The target is a bacterial transposase IS204/IS1001/IS1096/IS1165 DDE domain-containing protein, possibly one domain of it.

Target sequence: MAGIVVQHLTVARVAEGLGVSWDCANTSVLEEGRRVLINDEHRFEGVTTIGVDEYVWRHTRRGDKFVTVIIDLTPLREGRGPARLLDMVEGRSKKAFKEWLSQQDPAWRDRIEVVAMDGFTGFKTAAKEELPDAVEVMDPFHVVQLAGDALDHCRQRVQQDTTGHRGRSGDPLYGVRKTLHTGMDLLTDKQRTRLEGVFAQDAHVGVEATWGIYQKIVAAYRDPDPKAGRAQLAHVIEVISRGVPAALAEIITLGRTLKRRATDVLAYFERPHTSNGPTEALNGRLEHLRGSALGFRNLTNYIARSLLEAGGFRPQLHPQS

Starting minibinder: MSFEYFQFLPIEELRFEVEALLEFVREMGSPRIRERVKRILQELFSVGGEETRELAREALRRL

Structure prediction before any mutation:
Amino acid sequence: MAGIVVQHLTVARVAEGLGVSWDCANTSVLEEGRRVLINDEHRFEGVTTIGVDEYVWRHTRRGDKFVTVIIDLTPLREGRGPARLLDMVEGRSKKAFKEWLSQQDPAWRDRIEVVAMDGFTGFKTAAKEELPDAVEVMDPFHVVQLAGDALDHCRQRVQQDTTGHRGRSGDPLYGVRKTLHTGMDLLTDKQRTRLEGVFAQDAHVGVEATWGIYQKIVAAYRDPDPKAGRAQLAHVIEVISRGVPAALAEIITLGRTLKRRATDVLAYFERPHTSNGPTEALNGRLEHLRGSALGFRNLTNYIARSLLEAGGFRPQLHPQS
Amino acid sequence: MSFEYFQFLPIEELRFEVEALLEFVREMGSPRIRERVKRILQELFSVGGEETRELAREALRRL
Repeated sequence: MAGIVVQHLTVARVAEGLGVSWDCANTSVLEEGRRVLINDEHRFEGVTTIGVDEYVWRHTRRGDKFVTVIIDLTPLREGRGPARLLDMVEGRSKKAFKEWLSQQDPAWRDRIEVVAMDGFTGFKTAAKEELPDAVEVMDPFHVVQLAGDALDHCRQRVQQDTTGHRGRSGDPLYGVRKTLHTGMDLLTDKQRTRLEGVFAQDAHVGVEATWGIYQKIVAAYRDPDPKAGRAQLAHVIEVISRGVPAALAEIITLGRTLKRRATDVLAYFERPHTSNGPTEALNGRLEHLRGSALGFRNLTNYIARSLLEAGGFRPQLHPQS
Repeated sequence: MSFEYFQFLPIEELRFEVEALLEFVREMGSPRIRERVKRILQELFSVGGEETRELAREALRRL
């Protein structure tokens, strides 16, 4: 029964088969899933590596509504399976994450070795206060995103400076964002030729310089030798935090940000697989549930449905034949 | 980042900017970026005052 909670059409078929409303069937499935799967006393056993992130669960007229997402990264680090959703709590704040941590058994908290997070200082401070022995790791996905944002801002500034507008079809920098954000070893020959044309223009030297930094950061995380990756990223941070010409303002800002968190950024390389990024499939499933949330009227039910979908219960919900 | 940007800097700011430029190019530049920096420095040498020409000459040697 709980295995059908993750799909709207499946709940409708259960309701039809049982002669009850969709809402009644959905409520019954969620209550059983909570009792059997979510509230299992042993569900948190063996967790040593967690990630914390935010997720927008609702867009409103006054802005986005957030949840704090806690992810078990231990299976990825141990090579025994995918990451799983551990819990979700309302809000995005130091308080939300700290309170969740403080509610956990002290012995469980003492077993947490690594916490992966984005650049939000509130999560870092909560982790330091409630998990003082854990190593804090800045999520590589966030570091690459920071570099990508610098590249986007540089591209947009140069395009504005050279054409007087943000972009139009036919402009040299129009439509190249995805190609610029493609790792060097993933570029096709056509994409390489396009970038060579873009970079051949003298006005685009800042875009090429920022792109080069982006590529070095991506390459550091892709290096099969973590020690080499660490050395390269440490070198990039040192260079861009010290000797960058004022004309490369986006690189200067990136360097300041990464230097400030360099310990957390570089800690990843001693603890590979401590990234929220490999949970892309999990995030896609959460977004699918939100997009098909015709039967979800409140956060509590959304959290329960998300946990049943992404909490690592798939073997129990879909037994092998 | 062009010759026009550099040509109007006061000499003290120009020294800092050229030093930053050389350091960046050495560590993070490409052949294309290095060639553009070379051209900028050559233009500064050709049209600059005495202090600017000496700065540009030394920078070209280090490049």

All structures and effects described here are model predictions, untested by experiment.

The first mutant, A20P/L21I/R36E, is predicted to bind far worse than the starting design, our initial template, and cannot be placed reliably. Binder A20 and L21 normally rest against target P245, and a proline probably distorts their helix. Binder R36 forms salt bridges with target D202 and E208, which a glutamate could repel instead.

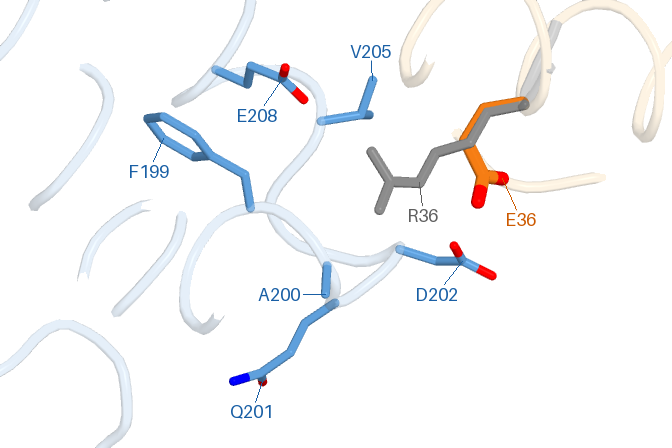
R36E overlaid on the earlier pose near target D202, V205 and E208, with the old side chain gray, the new one orange and target residues blue. In every panel, a dashed line is a polar contact in that particular model; the text goes by what most predictions agree on, which may be fewer bonds.

Y5L/L21M leaves predicted binding essentially unchanged. Methionine keeps the leucine's contact with target P245, while L5, in the binder's opening loop, settles against target A247, which the tyrosine only grazed. The template stays.

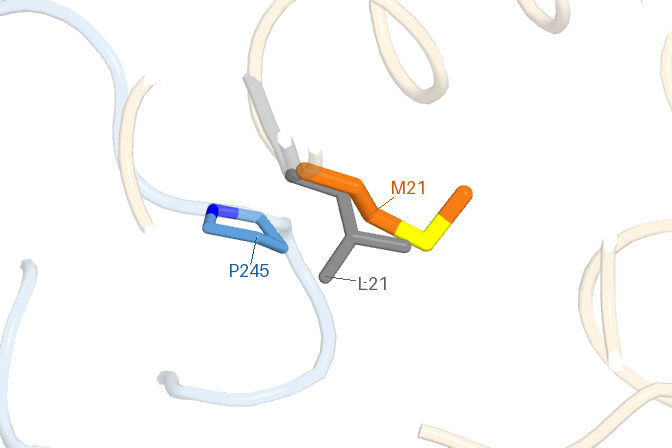
L21M beside target P245.

With Y5F/E23H, the modelled interface improves greatly. Binder E23 only skimmed target R242 and G243, whereas H23 hydrogen-bonds to the backbone of target V239, and binder A20 gains contact with target V244. F5 remains peripheral, so the histidine is the likelier contributor, though it is not tested alone. This becomes the template.

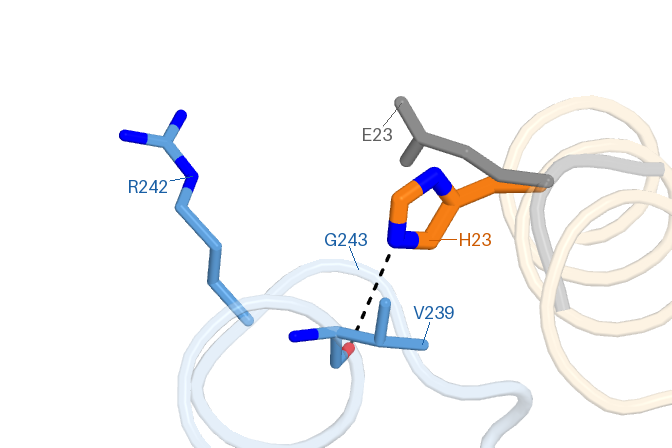
E23H with target V239, R242 and G243.

A20Q/F24G is strongly disfavored by the calculation, which finds no dependable binding mode. Binder F24 lies in a hydrophobic patch formed by target A209, I213, P245, L248 and I251. Glycine would vacate that patch and loosen the first helix, while glutamine may be too large where A20 meets target G243, V244 and P245.

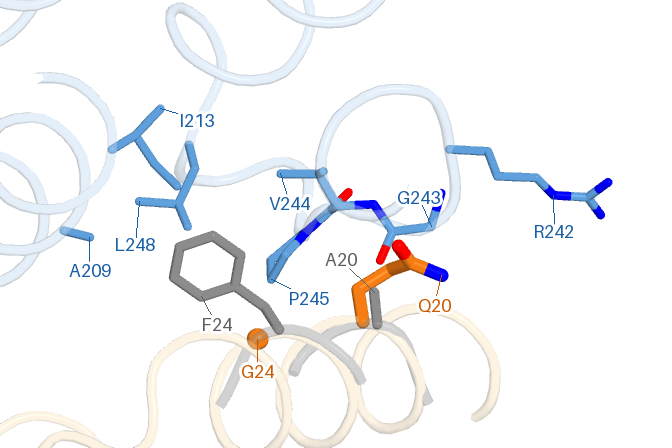
F24G and A20Q overlaid on the earlier pose, near target A209, I213, P245 and L248.

E17P/A20V/L21Y is predicted to weaken binding severely, again leaving the pose uncertain. Proline cannot reproduce the hydrogen bond from binder E17 to the backbone of target A246, and the larger residues at 20 and 21 may crowd the target loop around P245.

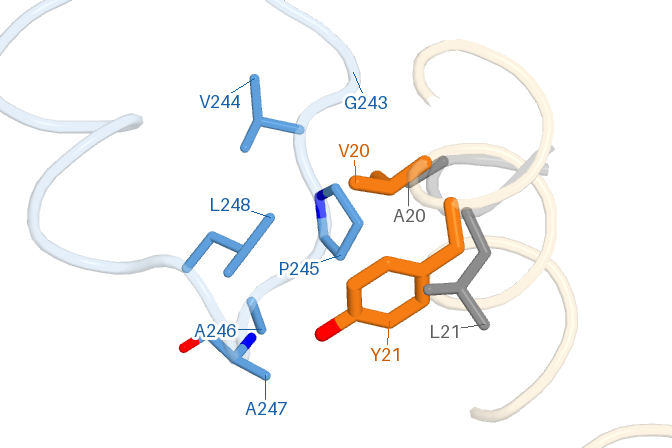
A20V and L21Y overlaid on the earlier pose, along target residues G243 to L248.

R32E/I33S, in the second helix, is predicted to bind worse. Binder R32 forms salt bridges with target E196 and E208 and leans on F199; E32 instead brings a negative charge close to E208. S33 hydrogen-bonds to E208 but gives up the isoleucine's packing against target V205, E208 and A209. Both repulsion and lost packing plausibly contribute.

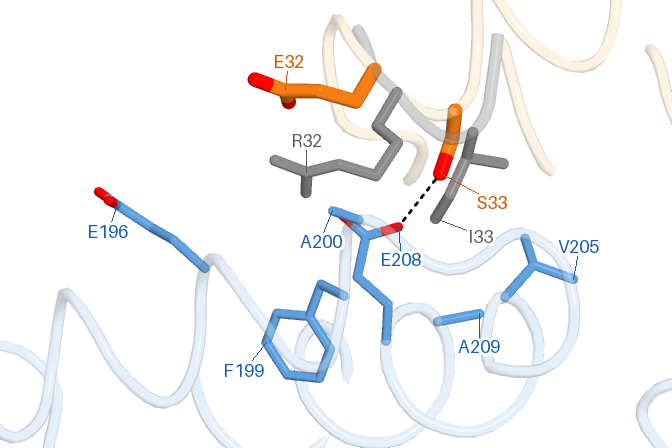
R32E and I33S with target E196, F199, V205, E208 and A209.

The modelled interface deteriorates sharply with L21I/M28N/I33W, and no convincing complex emerges. Binder M28 reaches among target I213, K216, H235, V236 and V239, a largely nonpolar site that the short, polar asparagine should fill poorly. Tryptophan may also overfill the space at 33, and I21 changes the shape presented to target P245.

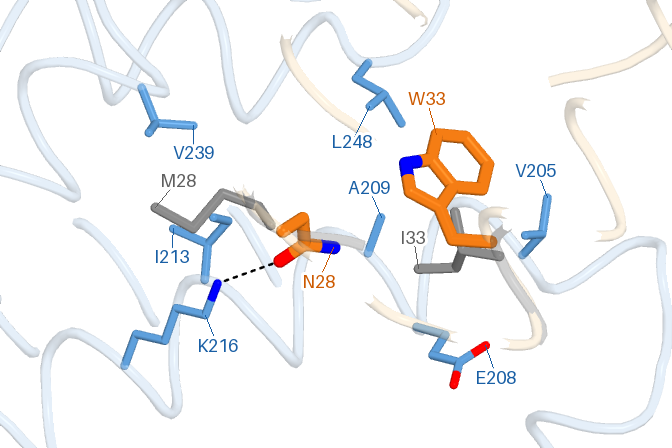
M28N and I33W near target V205, A209, I213, K216 and V239.

F5D/S30R is favored by the calculation. In the loop between the binder's first two helices, S30 hydrogen-bonded to target E208; R30 makes a salt bridge there and also lies against target W211, a good use of arginine's charge and length. D5 contacts target A247 and binder M1 gains target L248, so the credit may be shared. Both substitutions enter the template.

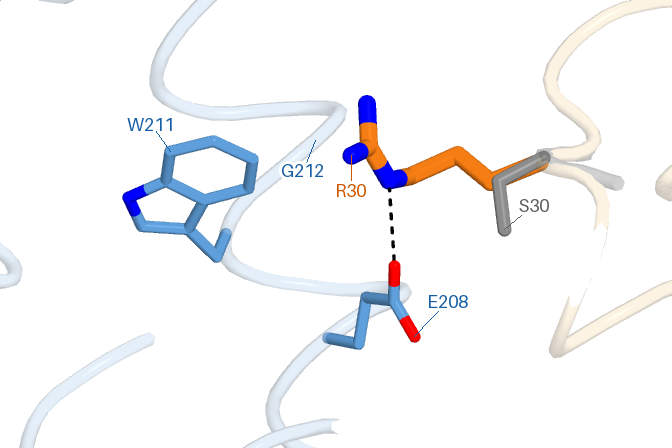
S30R with target E208, W211 and G212.

L22V/R36V/L55I is predicted to strengthen binding. V36 gives up the arginine's salt bridge to target D202 but sits against both D202 and V205, so that charge pair appears dispensable. Binder positions 22 and 55 make no lasting target contact before or after, and the contacts do not clearly explain the gain. All three substitutions are carried forward.

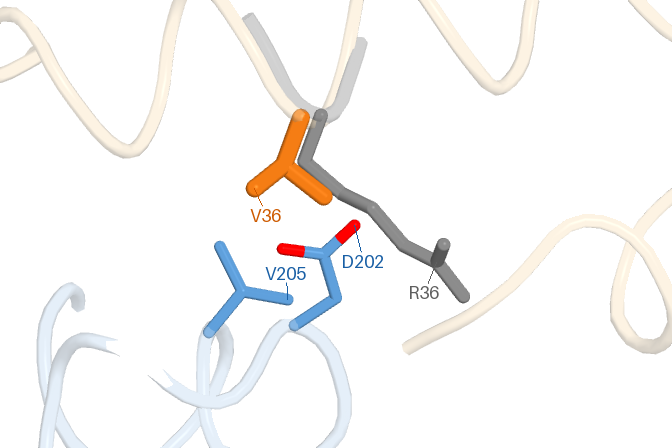
R36V against target D202 and V205.

F24I/R39M is predicted to bind much worse. I24 touches target P245 and L248 but loses the ring's contacts with A209, I213 and I251, and binder M28 comes away from target K216, H235 and V236. M39 also forfeits a salt bridge to target D202. Hydrophobicity alone may not suffice at 24 without the reach of phenylalanine.

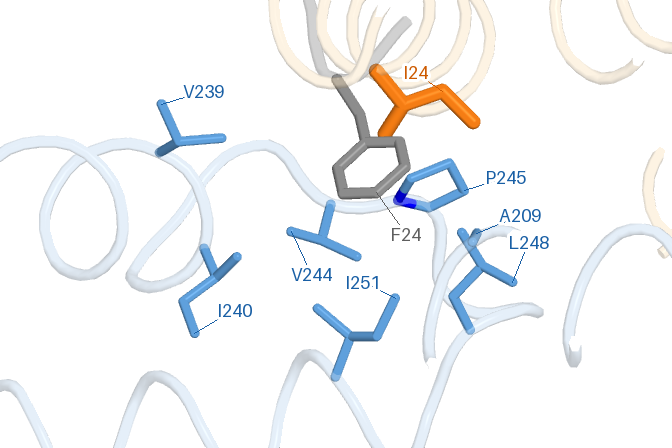
F24I among target A209, P245, L248 and I251.

I33V/R39K makes little difference to predicted binding, and the template is retained. Valine still meets target V205, E208 and A209, and lysine preserves the salt bridge to target D202. Both sites seem to tolerate a similar side chain.

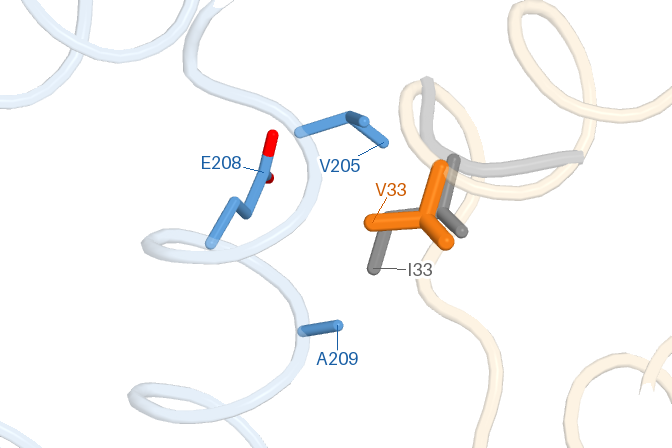
I33V with target V205, E208 and A209.

For M28V/R32E/I33A, the modelled interface deteriorates badly. V28 keeps target I213, K216 and V239 but no longer reaches H235 or V236. E32 replaces the arginine's salt bridges with a like charge near target E208, and A33 hardly reaches target V205 and E208.

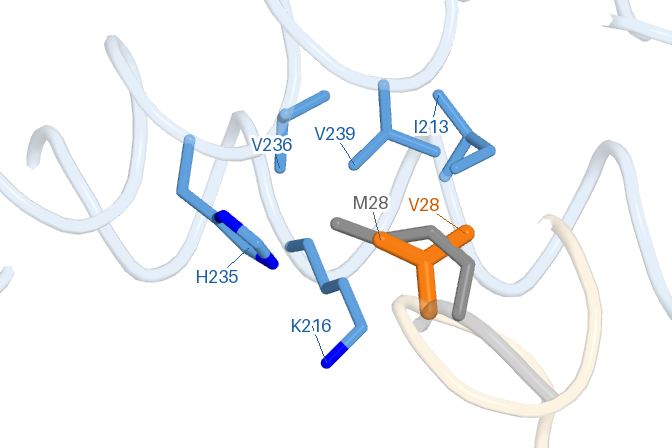
M28V with target I213, K216, H235, V236 and V239.

The calculation disfavors D5I/R30Y. Y30 hydrogen-bonds to the backbone of target A209 and I213 and rests against A209 and G212, but abandons the E208 salt bridge and the W211 contact. I5 only brushes target A247, which binder M1 also lets go. The new interactions apparently do not repay these losses.

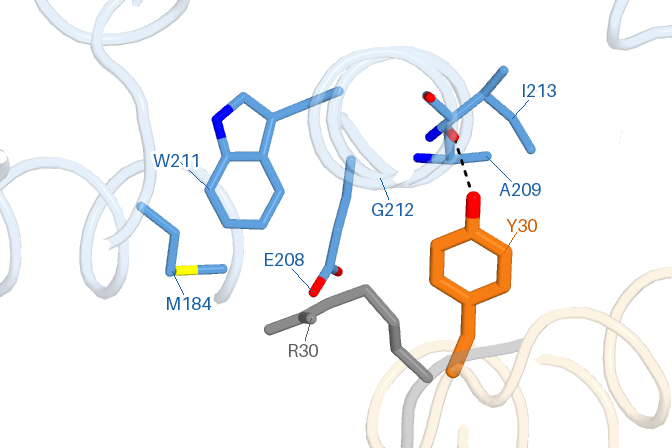
R30Y near target E208, A209, W211, G212 and I213.

M28V/R32E is predicted to weaken binding drastically, with no reliable placement on the target. Binder I33 is intact here, so shortening the methionine that reaches target H235 and V236 and reversing the charge facing target E196 and E208 are together enough for a large loss. Their separate shares are unknown.

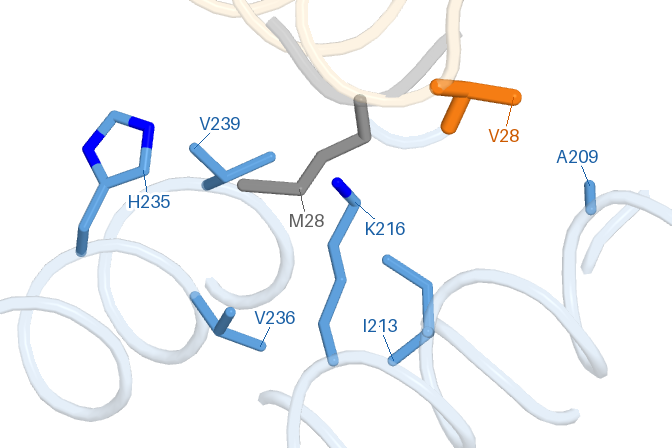
M28V near target I213, K216, H235, V236 and V239.

E17D/R32I is predicted to bind far worse. The shorter D17 still touches target P245 but loses A246 and its backbone hydrogen bond. I32 keeps contact with target F199 and E208 without either salt bridge, and binder I33 slips off target E208 and A209. No acid is introduced at 32, which suggests that losing the positive charge may itself be costly, although D17 could be responsible.

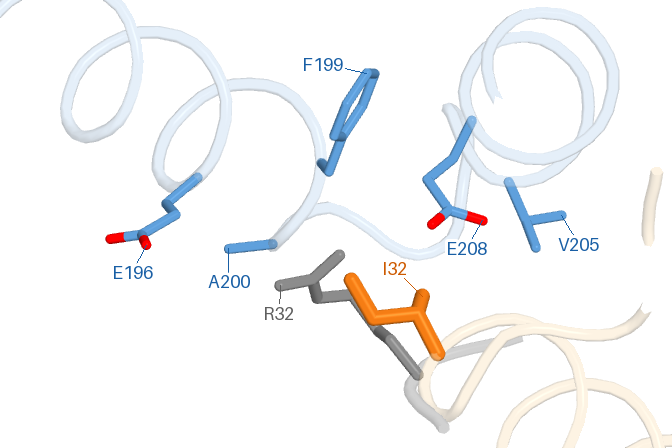
R32I with target E196, F199 and E208.

The best design overall carries Y5D/L22V/E23H/S30R/R36V/L55I. It is predicted to bind far better than the start, with a confidently modelled interface.

Final minibinder: MSFEDFQFLPIEELRFEVEALVHFVREMGRPRIREVVKRILQELFSVGGEETREIAREALRRL

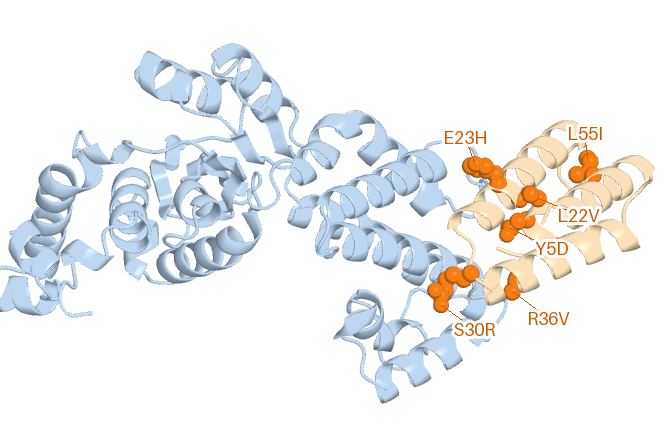
The final complex, with the target pale blue, the binder pale orange and side chains that differ from the start as orange spheres.

Since every mutant combines substitutions, preferences at single positions are inferences. The predictions favor a hydrophobic center, with the aromatic binder F24 against target A209, I213, L248 and I251, and the long M28 reaching target H235 and V236. Beside it, they favor arginines at binder 30 and 32, facing target E208 and, for R32, E196. Isoleucine or valine suits position 33, valine serves at 36, and arginine or lysine at 39 pairs with target D202.

Along the target loop around P245, the calculations favor binder E17 for its backbone hydrogen bond, a small residue at 20 and leucine or methionine at 21, with H23 and E27 near target V239 and H235. The designs predicted to fare poorly suggest avoiding prolines in the first helix, smaller side chains at 24 and 28, bulk at 20, very small or very large residues at 33, and negative charge facing the target's acidic patch.